The target, a DUF6895 domain-containing protein from Lacticaseibacillus sharpeae: MDAYVITHSVFYMTDSGTQMITDRHLRKSIRLLLIAIIANNYLEENIDILAEAILGLCFIQPDKVEMSFIDSAIEYILSKQNLDGSFYGPKSNELRNLSEFEKKYHTTLVVLGVLNAYKRKEYSSNY
The first parent sequence, an 82-residue minibinder: MSDFSSERPSRLLRKLRSILSKSSDDDNEVVFEDSDGERYVLEEDDGGFSLIRLDPDTGEPIEEDRIEIRNEGDKLVIRRVQ

This is the structural model for those sequences.
């Protein structure tokens, strides 16, 4: 299974978080799959897909337990931030033949998306 | 998403449907397959989740090959069980 199929499907179905997936069974299945992706990629150090899965969770209205999980995963991702503020994506052996920009740009943009989506959810909860 | 958004939406949704048809999703269980073809079951348990690898020949859970996911205080703890 290509995990990006799941994350990108969530981005399309929610129009990047502006629409709800209204089918409860579909939401539950996707939620569980996103959690599995996070667990599988957390230990593999693939920040790119990890960030995409977290972003997907943010878009499908996570409950309180899942928000705590997201918060912890974000702290992990931030611990991997490069000195210049960027993030490397795939493992280094998958990054050969890529420029420094290509190694960093997509993953850095996804992490910024996660931080923005998380801030919006945290802000809504505190009101 | 530049590189990962090049796939057409209709093809993406067909792939998603294929993935969902393969998962068993009654209650708190889903079957997950990684990019290397390894299959896992995700189970919700006390205080978190467990991702348990499935034997490729029998389809049965491999008890000693799992990843536990717990929120302990303010820290996410993800570890492989020995």
């Amino acid at each position: 299974m290509d995990a990006y199929v799941i994350t990108h499907s969530v981005f399309y179905m929610t129009d990047s978080g502006t629409q709800m997936i209204t089918d409860r069974h579909l939401r539950k299945s996707i939620r569980l799959l996103l959690i599995a992706i996070i667990a599988n990629n957390y230990l593999e150090e693939n920040i790119d897909i990890l960030a995409e899965a977290i972003l997907g969770l943010c878009f499908i209205q996570p409950d309180k337990v899942e928000m705590s999980f997201i918060d912890s995963a974000i702290e992990y991702i931030l611990s991997k931030q490069n000195l210049d503020g960027s993030f490397y994506g795939p493992k280094s052996n998958e990054l050969r033949n890529l420029s420094e920009f290509e190694k960093k740009y997509h993953t850095t943009l996804v992490v910024l998306g996660v931080l923005n989506a998380y801030k919006r959810k945290e802000y809504s909860s505190n009101y | 998403m530049s590189d990962f958004s090049s796939e057409r939406p209709s093809r993406l949704l067909r792939k998603l449907r294929s993935i969902l048809s393969k998962s068993s999703d009654d209650d708190n269980e889903v079957v997950f397959e990684d990019s290397d073809g390894e299959r896992y079951v995700l189970e919700e348990d006390d205080g978190g989740f467990s991702l348990i690898r499935l034997d490729p020949d029998t389809g049965e859970p491999i008890e000693e090959d799992r990843i536990e996911i717990r929120n302990e205080g303010d820290k996410l703890v993800i570890r492989r069980v020995q």

Where does the binder sit? It lies on a mostly helical surface of the target. One stretch offers V5, I6, H8, S9, Y12 and M13; another offers L32, L33, I35, A36, A39 and N40; a third offers S68, F69 and S72. Much of this is greasy, with polar groups in between. The binder's first helix covers the first stretch, and its strands cover much of the rest.

How far can the answers be trusted? Structures and outcomes alike are computed, and no assay stands behind them.

## D3→F/L76→Y

What if two binder positions become aromatic together? D3, in a loop near the start of the chain, has no steady contact with the target. L76, on the last strand but one residue short of I78, rests on target F69, S72 and A73, and its backbone hydrogen-bonds to S72.

The pair is predicted to be very helpful, and both replacements are carried forward. F3 now meets target H8, F11 and V110, and its backbone bonds to H106. Y76 keeps the S72 bond and reaches V65, S68 and F69. The added aromatic surface probably suits these greasy neighbors, though the two shares cannot be separated.

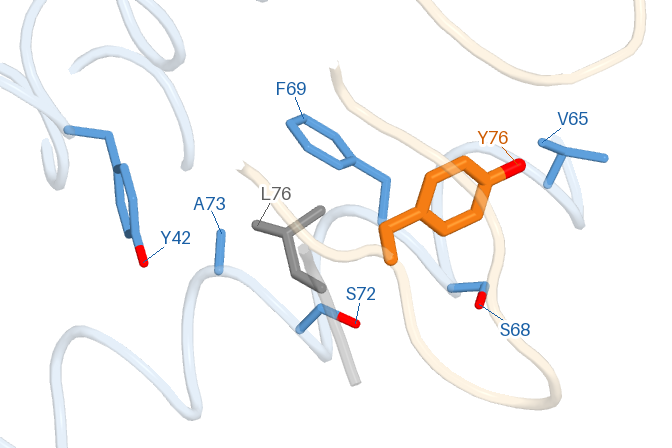
L76→Y beside target residues Y42, V65, S68, F69, S72 and A73, with the old side chain gray, the new one orange and the target's residues blue. These views use one predicted model apiece and draw its polar contacts as dashes; a bond that most other predictions lack is treated as absent in the text.

## I19→L/L42→N

Does the interface accept a reshaped helix residue together with a polar strand residue? In the parent sequence, I19 on the first helix packs against target M1, V5 and I6, while L42 on the third strand covers L32, I35 and A36.

Predicted affinity falls, so neither replacement is kept. L19 touches D2, V5 and I6. N42 still meets A36, and its side chain hydrogen-bonds to the backbone of L32, but contact with I35 is gone. A polar amide is probably a poor trade for leucine on this greasy patch, although I19→L may share the blame.

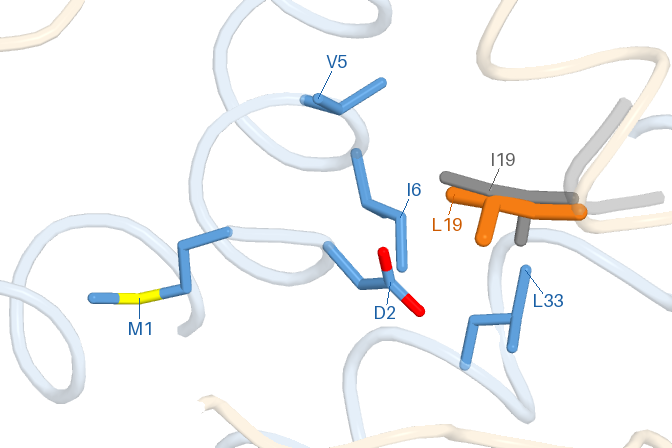
I19→L beside target residues M1, D2, V5, I6 and L33.

## F3→I/K15→I

Can isoleucine serve at two places at once? F3 touches target H8, F11 and V110, with a backbone bond to H106. K15, on the first helix, packs against V5.

This mutant is predicted to be harmful, and the parent sequence stands. I3 has no steady contact, whereas I15 still lies on V5. The contacts do not settle which replacement does the damage.

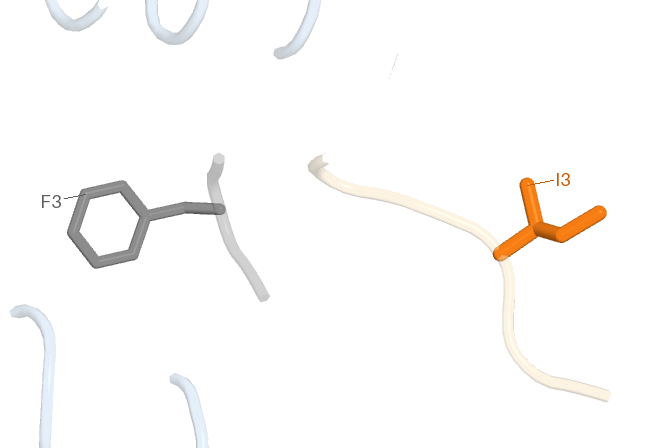
F3→I, with the old binder laid onto the new pose and no target residue close enough to be drawn.

## E33→L

Does the acid at binder position 33 matter? E33 sits on the second strand and only grazes target M1.

The replacement is predicted to be harmless: affinity hardly moves, and E33 stays. The backbone at L33 now hydrogen-bonds with target D2, and the neighboring I19 and F32 shift from M1 to D2. Since the position works mainly through its backbone here, the side chain's identity may count for little.

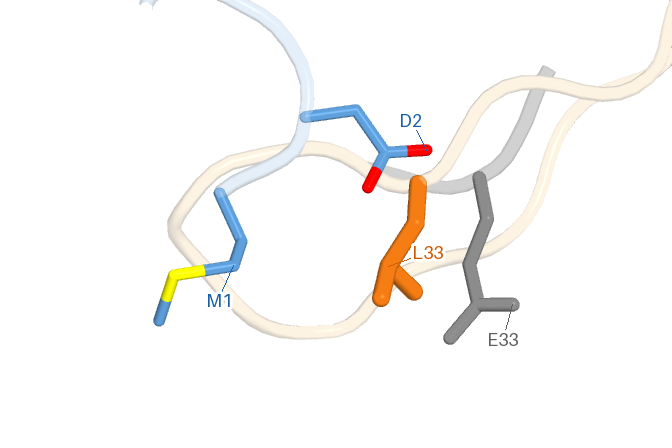
E33→L beside target residues M1 and D2.

## P9→W/I19→L

What if a large aromatic enters the first helix alongside a leucine at position 19? P9 packs against target Y12, and I19 against M1, V5 and I6.

Predicted affinity falls steeply, and the mutant is dropped. The model gives no pose reliable enough to read new contacts from. Tryptophan is much bulkier than proline and may not fit, but the pair leaves that unproven.

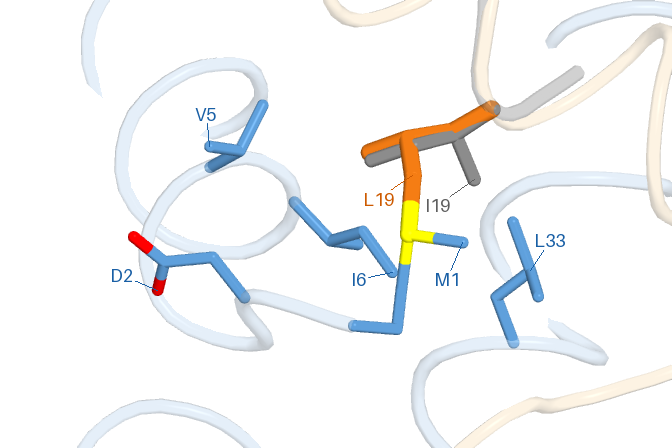
I19→L beside target residues M1, D2, V5, I6 and L33.

## S23→M

Is there room for a longer, greasy side chain in the loop after the first helix? S23 makes only slight contact with target L33.

The replacement is predicted to be harmful, and S23 is retained. M23 does gain contact with S29 and L33. Meanwhile D27 loses its backbone bond to K28, and D34 loses its backbone pairing with M1. The added bulk may disturb these neighbors by more than its own contacts repay.

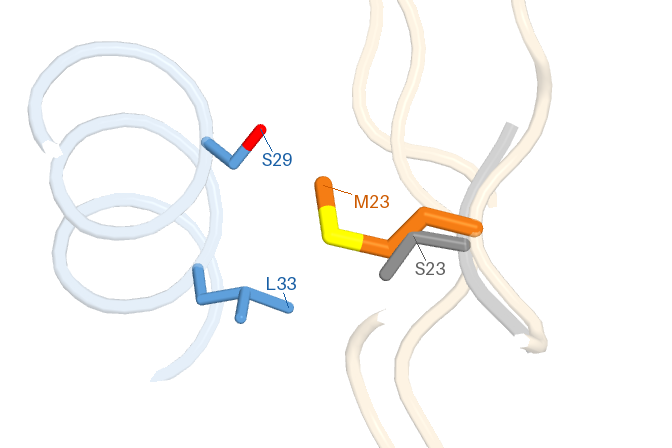
S23→M beside target residues S29 and L33.

## F3→H

How much depends on the phenylalanine at position 3? It touches target H8, F11 and V110, and its backbone bonds to H106.

Very little, it seems: predicted affinity is about level, and F3 remains in the parent sequence. H3 has no steady contact with the target. The contacts lost here therefore probably contribute only modestly.

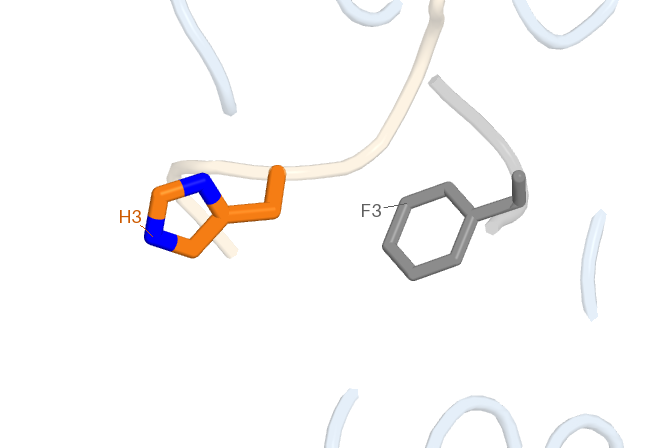
F3→H, with the old binder laid onto the new pose and no target residue close enough to be drawn.

## D34→N/L51→E

Can one acid be removed from the strands while another is added? D34 pairs through its backbone with target M1. L51, on the fourth strand, packs against A36, A39 and N40.

Predicted affinity falls, and both old residues stay. N34 only brushes M1. E51 hydrogen-bonds to N40 but no longer packs on the two alanines. Putting a charge where leucine met greasy surface is a likely cost, though N34 has not been tested alone.

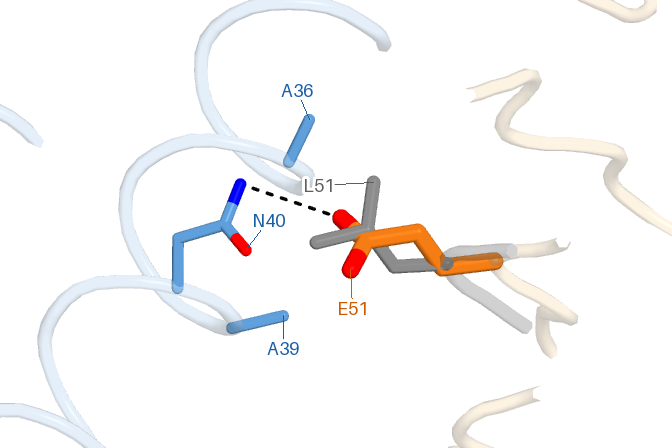
L51→E beside target residues A36, A39 and N40.

## R17→L/E33→T

Do these two charged residues earn their places? R17, on the first helix, has no steady contact with the target, and E33 barely meets M1.

The double mutant is predicted to be harmless but no improvement, so it goes no further. L17 is as free of contact as R17 was. At T33, the backbone hydrogen-bonds with target D2, much as it did with leucine there. Again the backbone, more than the side chain, appears to do the work at 33.

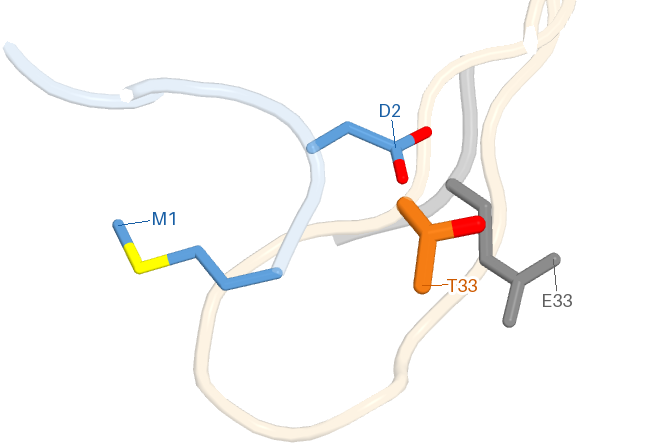
E33→T beside target residues M1 and D2.

## D34→S

What does a small, neutral side chain do at position 34? D34's role in the parent sequence is backbone pairing with target M1.

Predicted affinity stays about where it was, and D34 is kept. S34 touches M1 and N40 only lightly, and the steady pairing is gone. Neither the acid nor that pairing looks essential.

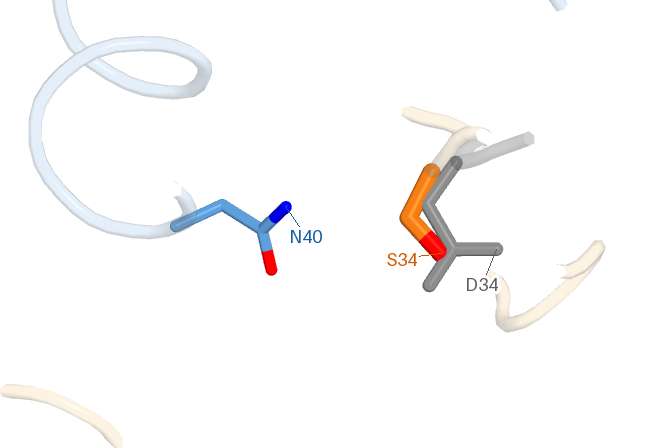
D34→S beside target residue N40.

## E29→Q

Does the charge on E29 matter? This residue opens the second strand and scarcely touches target L32. Glutamine is similar in size but neutral.

The replacement is predicted to be helpful, and Q29 joins the parent sequence. Its own contact is as faint as before. Nearby, I19 gains target L33, V30 gains S29, and F32 trades M1 for A3. Losing a negative charge may help, but the contacts do not really explain the gain.

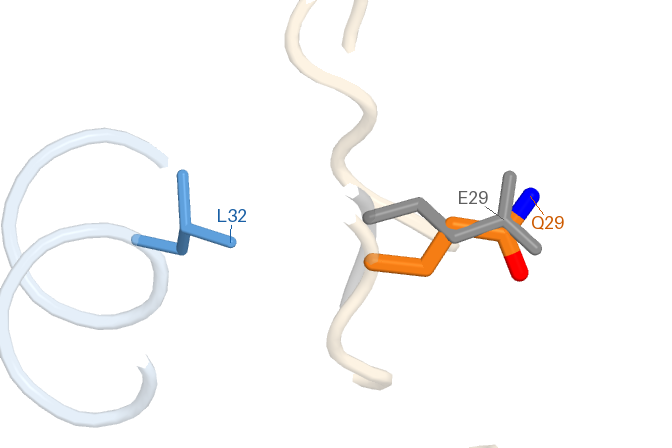
E29→Q beside target residue L32.

## P9→D

Can an acid take the proline's place on the first helix? P9 packs against target Y12.

It can, at no clear predicted cost or benefit, and P9 stays. D9 still lies against Y12, while S5 loses its contact with H8. Continued contact with Y12 may be why the change is tolerated.

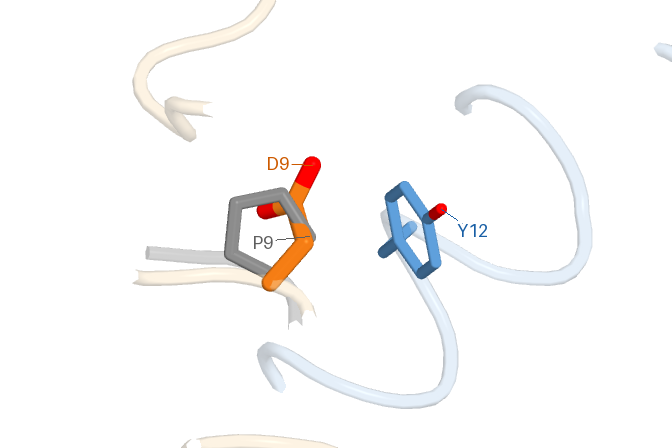
P9→D beside target residue Y12.

## L20→F/I67→L

Will the binder accept two exchanges of one greasy residue for another? L20, on the first helix, lightly touches target L26, S29 and L33. I67, on the fifth strand, packs against A39.

The mutant is predicted to be very harmful, and it is set aside. No dependable pose emerges, so its contacts cannot be read. Phenylalanine's larger ring may crowd the site, but I67→L could also be responsible.

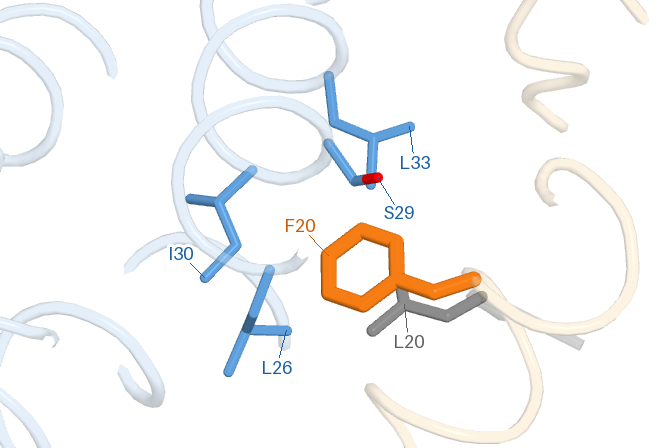
L20→F beside target residues L26, S29, I30 and L33.

## M1→R/L16→R

What do two added positive charges do? The binder's M1 has no steady contact with the target, while L16, in the first helix, packs against S9 and M13.

Predicted affinity drops sharply, and neither arginine is carried forward. R1 and R16 both lack steady contacts, and the neighbors S5, L12 and L13 lose some of theirs. A charge in place of a buried-type greasy side chain probably hurts at 16; M1 had no contact to lose, but its part is untested.

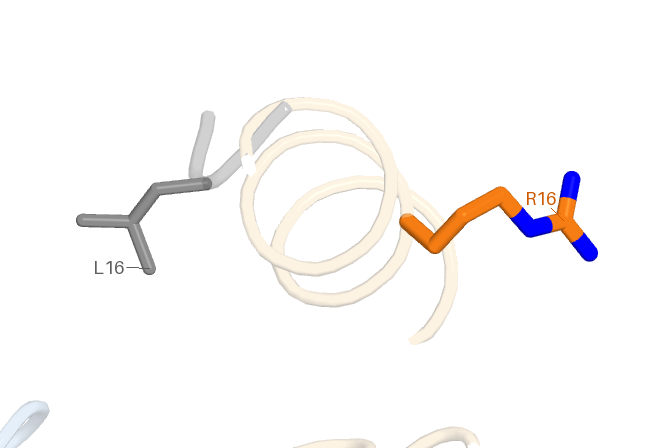
L16→R, with the old binder laid onto the new pose and no target residue close enough to be drawn.

## F32→S/F49→I

Are the phenylalanines on the strands replaceable by smaller residues? F32 meets target D2, A3, I6, A36, I37 and N40. F49 packs against L32 and I35.

Together these replacements are predicted to be very harmful, and both phenylalanines stay. The model offers no trustworthy pose. Serine is small and polar, so it probably cannot fill F32's place, but the loss at 49 may add to the damage.

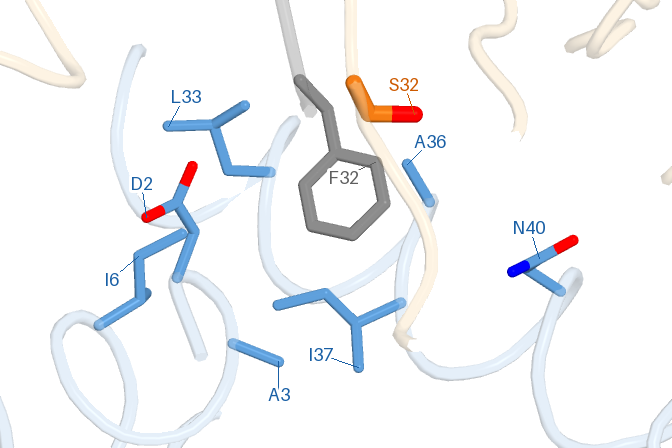
F32→S beside target residues D2, A3, I6, L33, A36, I37 and N40.

## I19→Y

Does position 19 accept an aromatic ring? I19 touches target D2, V5, I6 and L33.

Yes, with predicted affinity nearly unchanged, though I19 is retained. Y19 keeps L33 and picks up M1, but gives up D2, V5 and I6. The new greasy contact may roughly offset what is lost.

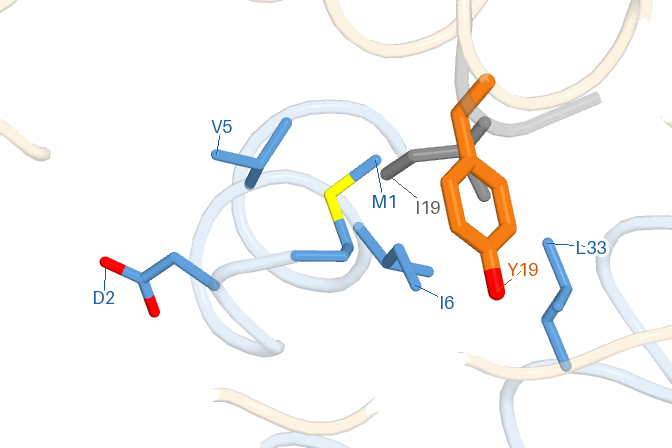
I19→Y beside target residues M1, D2, V5, I6 and L33.

## L42→I/F49→W

What if one strand residue changes shape and another gains a larger ring? L42 packs against target L32 and A36, and F49 against L32 and I35.

Predicted affinity rises, and both replacements enter the parent sequence. I42 keeps the same partners. W49 holds I35 and now reaches E66 and F69. Tryptophan's broader aromatic surface is a plausible source of the gain, though I42 may contribute.

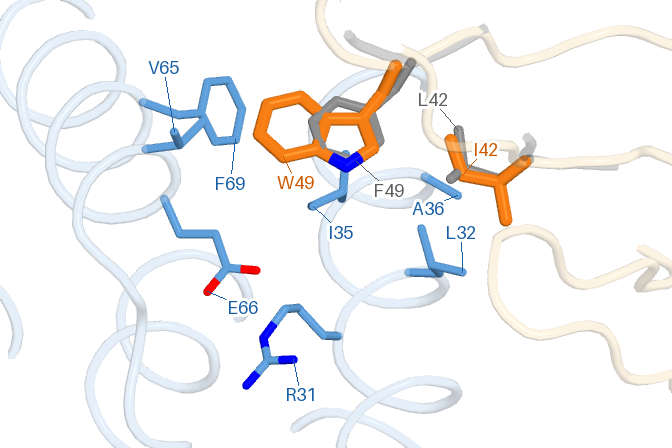
L42→I/F49→W beside target residues R31, L32, I35, A36, V65, E66 and F69.

## The final design

Which sequence comes out best? It is the one carrying D3→F, L76→Y, E29→Q, L42→I and F49→W, predicted to bind far better than the starting design: MSFFSSERPSRLLRKLRSILSKSSDDDNQVVFEDSDGERYVIEEDDGGWSLIRLDPDTGEPIEEDRIEIRNEGDKYVIRRVQ

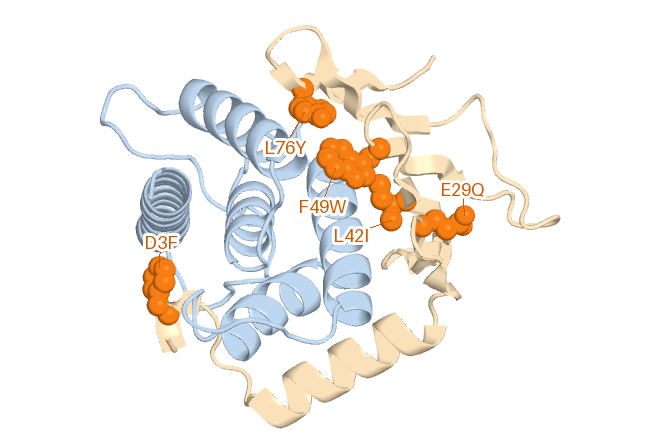
The whole final complex, with the target pale blue, the binder pale orange and the side chains that differ from the start shown as orange spheres.

What does this target want from a binder? The predictions favor greasy side chains over its helices: L16 on S9 and M13, F32 on M1, L33 and A36, leucine or isoleucine at 42 on L32 and A36, and L51 near A39 and N40. They also favor broad aromatics near F69, with W49 and Y76 in the best design, though each arrived with a partner.

Where is there freedom? Position 19 takes isoleucine or tyrosine; leucine appears only in losing pairs. Position 9 tolerates aspartate, 3 tolerates histidine, 33 accepts leucine or threonine, and 34 accepts serine. At 29, neutral glutamine is favored over glutamate.

What is best avoided? Methionine at 23 is disfavored on its own evidence. Polar or charged residues at 16, 32, 42 and 51 are likely risks too, but each was tried only alongside another change, so those warnings remain tentative.